# Design review: a nanobody against a plant histidine-containing phosphotransfer protein

Target, a histidine-containing phosphotransfer protein from flowering plants: MEYSNLRHRAADMRKSLFDQGYLDEQFYQLEELQDEVSPNFVEEVVTLFFRDSARLISNIEQTLDKCPQDFVKLDAYVHQLKDSSSSIGASRVKNACTLCREYCDEKNLEGCLKLFHKLKREHAVLRQKLGSYFQLLRQVGPMEIATRPSM

Starting binder, a 126-residue nanobody: QVQLVESGGGLVQAGDSLRLSCAASGRGFRYYTIGWFRQALGKEREFVAVIRAFGGRTYYTDSVKGRFTISRDNAKNTVYLQMNSLKPEDTAVYYCARLFFHDGLEHVEPSDFAYWGQGTQVTVSS

The site was a helical surface. The binder's Tyr31, in CDR1, lay against target Leu30, Leu33, Phe41 and Val45, while its Phe54, in CDR2, covered an adjoining hydrophobic patch around Leu48, Phe49 and Ile88. Charged target residues, including Glu44, Arg51, Asp52 and Arg55, faced CDR2 and CDR3.

All structures and binding outcomes here were computed, and none was measured in an assay. Numbering is sequential along each chain and follows no antibody scheme.

## Y32I and F54L

The predicted effect of Y32I with F54L was unfavorable for binding. Binder Tyr32 had rested on target Phe41, and binder Phe54 had reached from Val45 and Leu48 across to Ser84 and Ile88. The mutant could not be placed reliably. Smaller aliphatic side chains may have covered these surfaces less well, although neither mutation was tested alone. The starting design remained the running best.

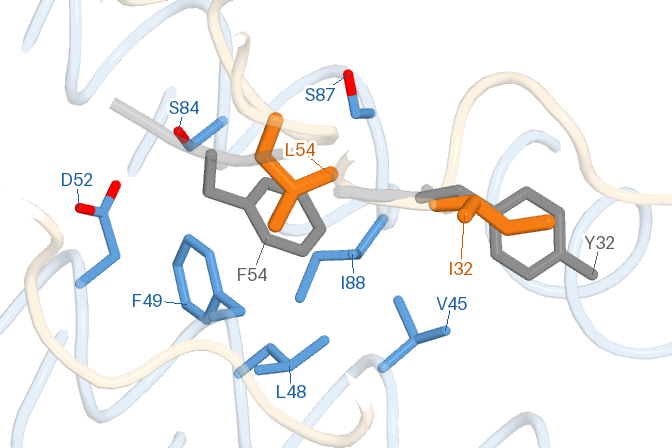
F54L and Y32I, with old side chains in gray, new ones in orange and target residues, including Leu48, Phe49 and Ile88, in blue. Throughout, dashed lines are the polar contacts of just the one model drawn; the text counts only contacts that most of the models share.

## G55L

For the G55L mutant, predicted affinity stayed about level with the running best. The backbone of binder Gly55 had hydrogen-bonded to target Asp52 and Ser84, whereas leucine leaned against Asp52, Leu56 and Gln80. The binder also lost its Arg30 hydrogen bond to target Ser87 and its Phe54 contact with Asp52. New packing may have offset these losses, and the mutation was not kept.

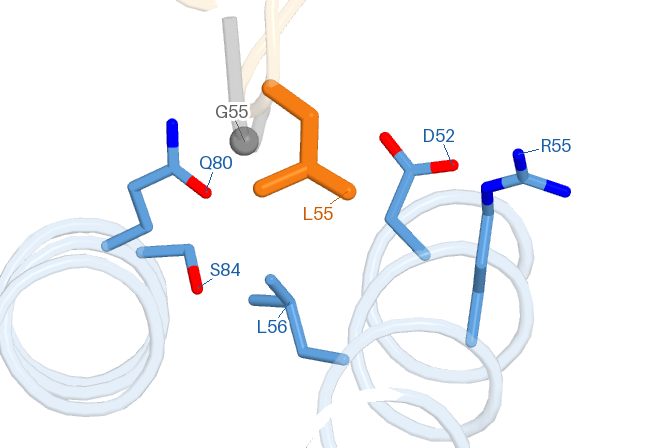
G55L beside target Asp52, Leu56, Gln80 and Ser84.

## Y31L

The Y31L mutant was predicted to engage the target far less strongly than the running best, and was dropped. Besides covering the hydrophobic patch, binder Tyr31 had hydrogen-bonded to target Gln26 and the backbone of Ser87. Leucine gave no dependable pose, suggesting that hydrophobicity alone could not replace a ring tipped with a hydroxyl.

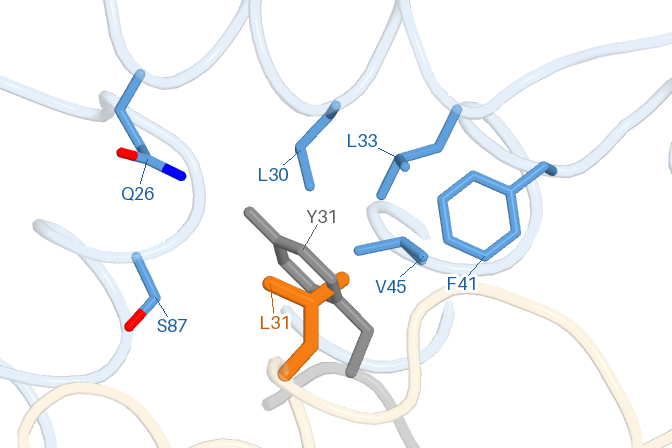
Y31L among target Gln26, Leu30, Phe41 and Ser87.

## Y31D

With Y31D, affinity was expected to decrease sharply. The model found no convincing placement for this mutant, and it was set aside. Aspartate was probably too short to reproduce the tyrosine's hydrogen bonds, and burying its charge among the target's Leu30, Leu33 and Phe41 would be costly.

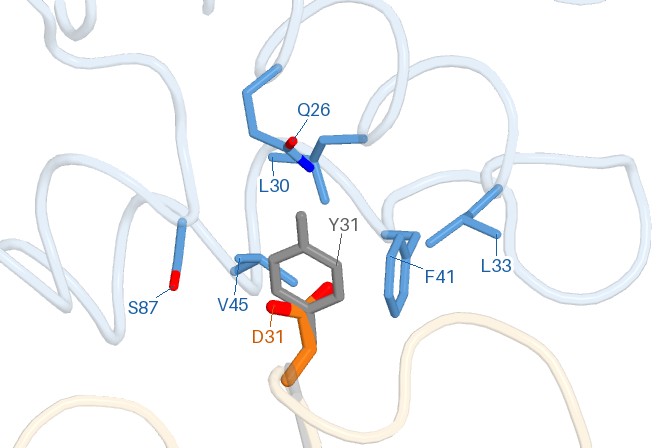
Y31D laid onto the earlier design's pose, near target Gln26, Leu30, Leu33 and Phe41.

## R27F and F101K

Computationally, the binder carrying R27F and F101K bound very unfavorably compared with the running best. In CDR1, Arg27 had touched target Leu33 and hydrogen-bonded to the Glu32 backbone, a bond that a phenyl ring cannot make. In CDR3, Phe101 had lain against target Glu44. With no trustworthy pose, the loss could not be assigned to either mutation, and both were discarded.

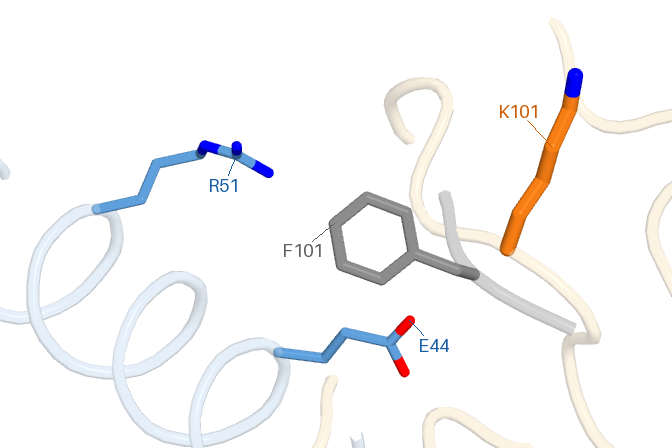
F101K laid onto the earlier design's pose, near target Glu44 and Arg51.

## F100L and A114D

After F100L and A114D, the binder showed a gain in predicted affinity and became the running best. Neither CDR3 position held a steady contact with the target, before or after, but binder Phe101 gained a contact with target Val45. The loop may have settled differently, though the contacts did little to explain the gain.

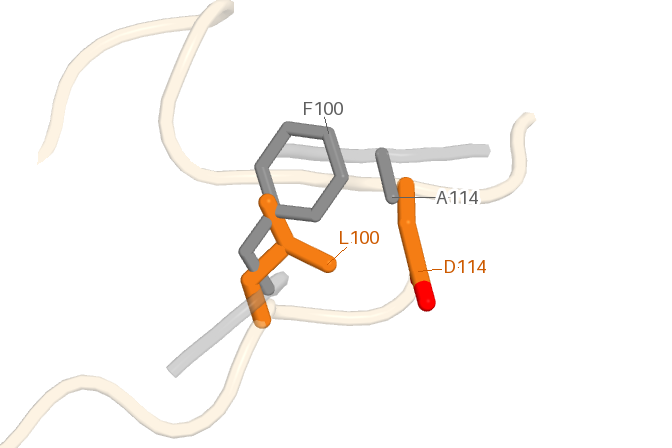
F100L and A114D, with no target residue close enough to be drawn.

## G28L and G56L

The modelled effect of G28L with G56L was strongly unfavorable, and neither was retained. Gly28 in CDR1 had only grazed target Leu33, as Gly56 in CDR2 had grazed target Gln80. No reliable complex emerged. Glycine permits tight turns and close approaches, so leucine may have distorted or crowded either loop.

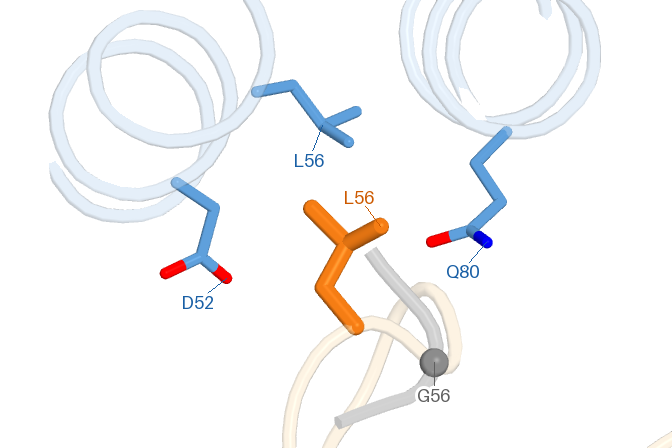
G56L near target Asp52, Leu56 and Gln80.

## R30T and Y31S

For the mutant with R30T and Y31S, computed affinity fell far below that of the running best, which stood. Binder Arg30 had lain against target Ser87, a residue that Tyr31 also engaged. The mutant's position on the target was uncertain. Losing the tyrosine ring could have been enough, given the earlier single mutations, but the share of R30T was unknown.

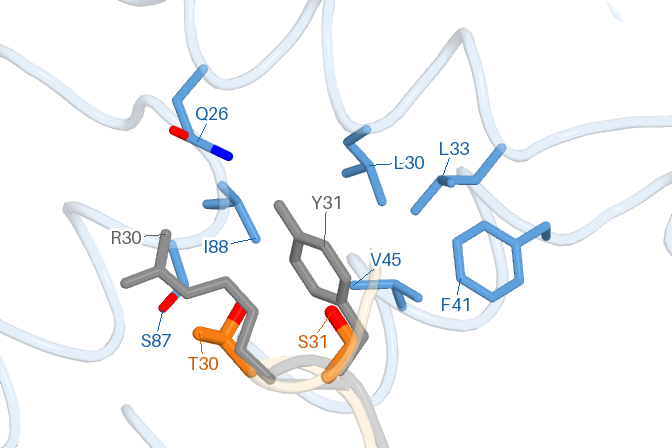
Y31S and R30T laid onto the earlier design's pose, near target Gln26, Phe41, Ser87 and Ile88.

## F101G

The F101G mutant was predicted to engage the target more strongly than the running best, and replaced it. Binder Phe101 had by now been contacting target Phe41, Glu44 and Val45, whereas glycine merely brushed Glu44 and Leu48. The neighboring binder residue, Leu100, came to rest on Glu44. Removing the ring may have let CDR3 settle more comfortably, outweighing the lost packing.

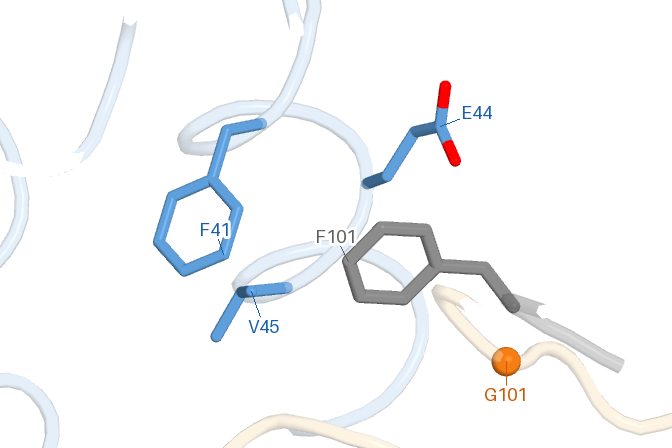
F101G beside target Phe41, Glu44 and Val45.

## A53P and G55S

With A53P and G55S, affinity was expected to increase, and both CDR2 mutations were carried forward. Binder Pro53 sat against target Leu48, which alanine had scarcely reached. Binder Ser55 kept the backbone hydrogen bond to target Asp52, added one from its side chain and touched Leu56. Binder His102 also gained a hydrogen bond to target Arg51. Proline may have stiffened the loop while serine complemented the carboxylate, but their contributions were not separated.

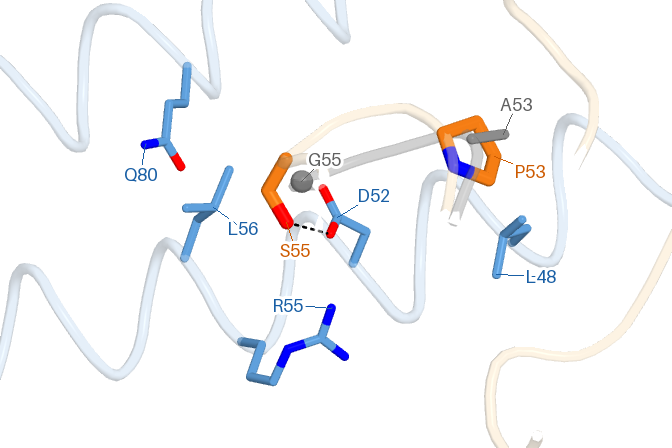
G55S and A53P with target Leu48, Asp52 and Leu56.

## S55F and L100I

Computationally, the binder carrying S55F and L100I bound unfavorably compared with the running best, and was not kept. Binder Phe55 spread over target residues including Phe49, Leu56 and Leu81, but gave up serine's hydrogen bonds to Asp52. Binder Ile100 lost leucine's contacts with target Phe41 and Glu44. Elsewhere, the binder's Arg52 and Arg57 gained salt bridges to target Asp52, its Phe54 left that residue, and its His102 traded target Arg51 for Phe41. The new contacts apparently did not repay the losses.

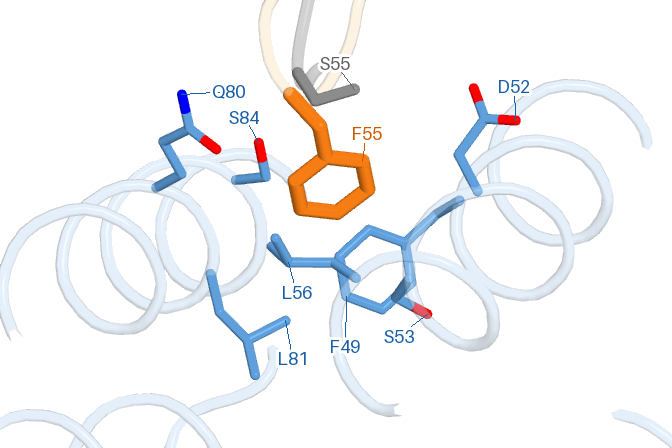
S55F among target Phe49, Asp52, Leu56, Gln80 and Leu81.

## Y31W

After Y31W, the binder showed a large loss in predicted affinity, so tyrosine stayed. Tryptophan preserved the hydrophobic contacts and the hydrogen bond to the target's Ser87 backbone, but not the bond to Gln26. The pose shifted, and binder Ser55 lost its hold on target Asp52 and Leu56. The larger ring seemed to fit only at the expense of CDR2.

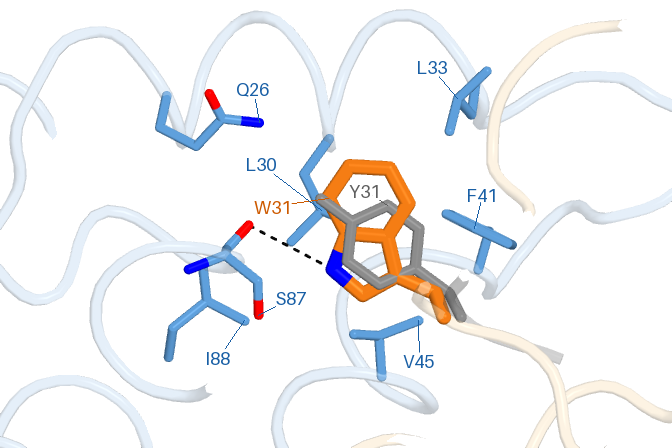
Y31W among target Gln26, Leu30, Phe41 and Ser87.

## Y31K and S55Y

The computed effect of Y31K with S55Y was strongly unfavorable, and the pair was dropped. No credible pose was found. Lysine would have brought a charge to the hydrophobic patch that binder Tyr31 had covered, while tyrosine at binder position 55 might have disrupted the hydrogen bonds to target Asp52. Either could have contributed.

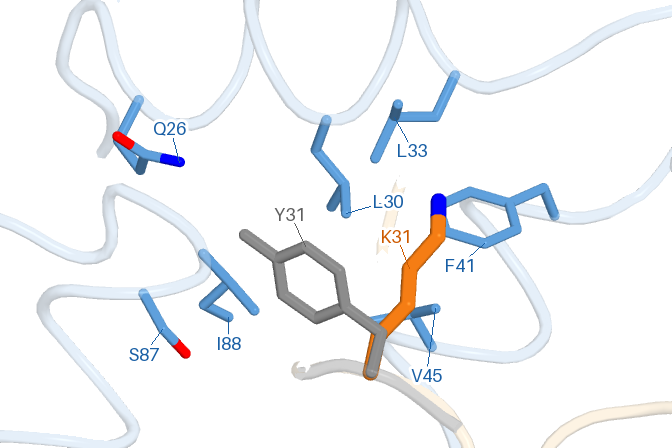
Y31K laid onto the earlier design's pose, near target Gln26, Leu30, Leu33 and Phe41.

## R57S and L100R

For the mutant with R57S and L100R, predicted affinity rose, making it the running best. In CDR2, Arg57 had pressed against the similarly charged target Arg55, to which serine now formed a hydrogen bond. Binder Arg100 made no steady contact, giving up leucine's packing on target Phe41 and Glu44, and binder His102 lost its bond to target Arg51.

Salt bridges appeared from binder Arg30 to target Asp83 and from binder Arg52 to target Asp52, and the binder's Phe54 backbone hydrogen-bonded to target Gln80. Relief of charge repulsion was a plausible cause of the gain, although R57S was never tested alone.

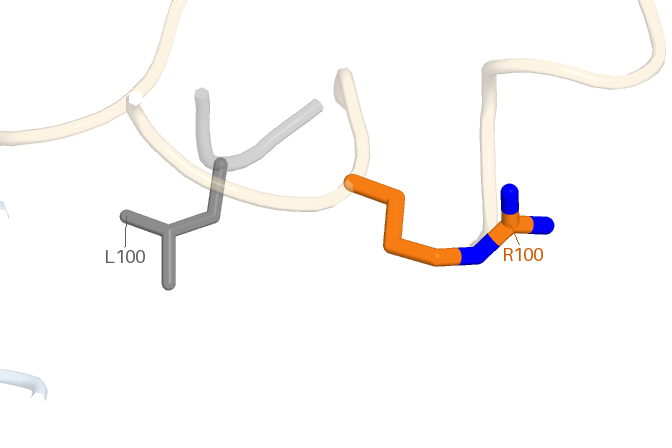
L100R with the old binder laid onto the new pose and no target residue close enough to be drawn.

## F54Y

The F54Y mutant was predicted to engage the target far less strongly than the running best, and was rejected. Tyrosine still touched target Val45, Leu48, Asp52 and Ser84, but lost Phe49, Ile88 and the backbone hydrogen bonds to Gln80 and Ser84. Binder Ser55 no longer bonded to target Asp52, nor binder Arg30 to target Asp83. The added hydroxyl probably kept the ring from seating fully in its hydrophobic site.

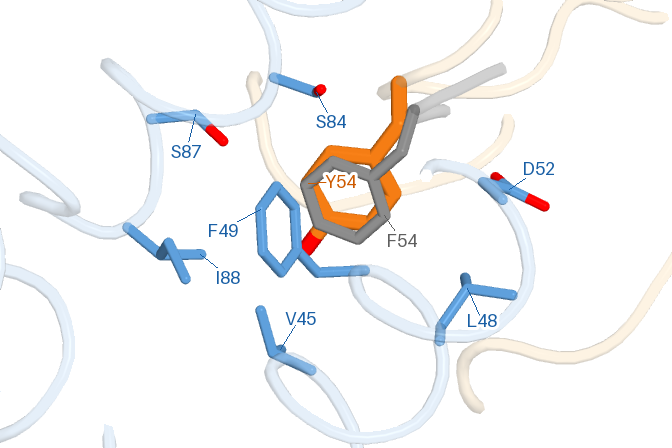
F54Y among target Val45, Leu48, Phe49, Ser84 and Ile88.

## The final design and what the target favored

The best design overall came from the R57S and L100R mutant: QVQLVESGGGLVQAGDSLRLSCAASGRGFRYYTIGWFRQALGKEREFVAVIRPFSGSTYYTDSVKGRFTISRDNAKNTVYLQMNSLKPEDTAVYYCARLRGHDGLEHVEPSDFDYWGQGTQVTVSS

It differed from the start by A53P, G55S, R57S, F100R, F101G and A114D, and was predicted to bind far better, with a confidently modelled interface.

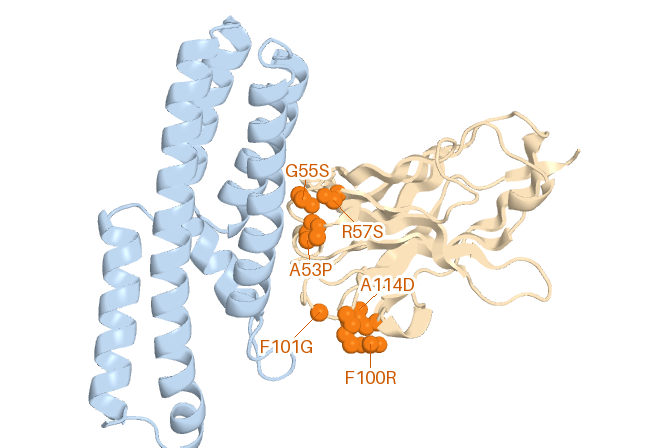
The final complex, with the target in pale blue, the binder in pale orange and side chains that differ from the start as orange spheres.

The predictions favored two aromatic anchors on the binder. Position 31 called for tyrosine, which covered the target's Leu30, Leu33, Phe41 and Val45 while bonding to Gln26 and Ser87. Position 54 called for phenylalanine, reaching target Phe49 and Ile88. Even the conservative Y31W and F54Y brought large predicted losses.

Around these anchors, the predictions favored compact CDR2 residues, each introduced as half of a pair: Pro53 against target Leu48, Ser55 bonded to target Asp52, and Ser57 bonded to target Arg55. The binder's Arg27, Arg30 and Arg52 ended up paired with target Glu32, Asp83 and Asp52, respectively. In CDR3, glycine was preferred to phenylalanine at 101, and His102 finally covered target Phe41, Glu44, Val45 and Leu48.

The predictions argued most clearly against replacing either anchor, and bulk at binder position 55 brought no benefit. Less certainly, since the evidence came from paired mutations, they favored keeping the binder's Gly28 and Gly56 and avoiding a positive charge at position 57, beside target Arg55.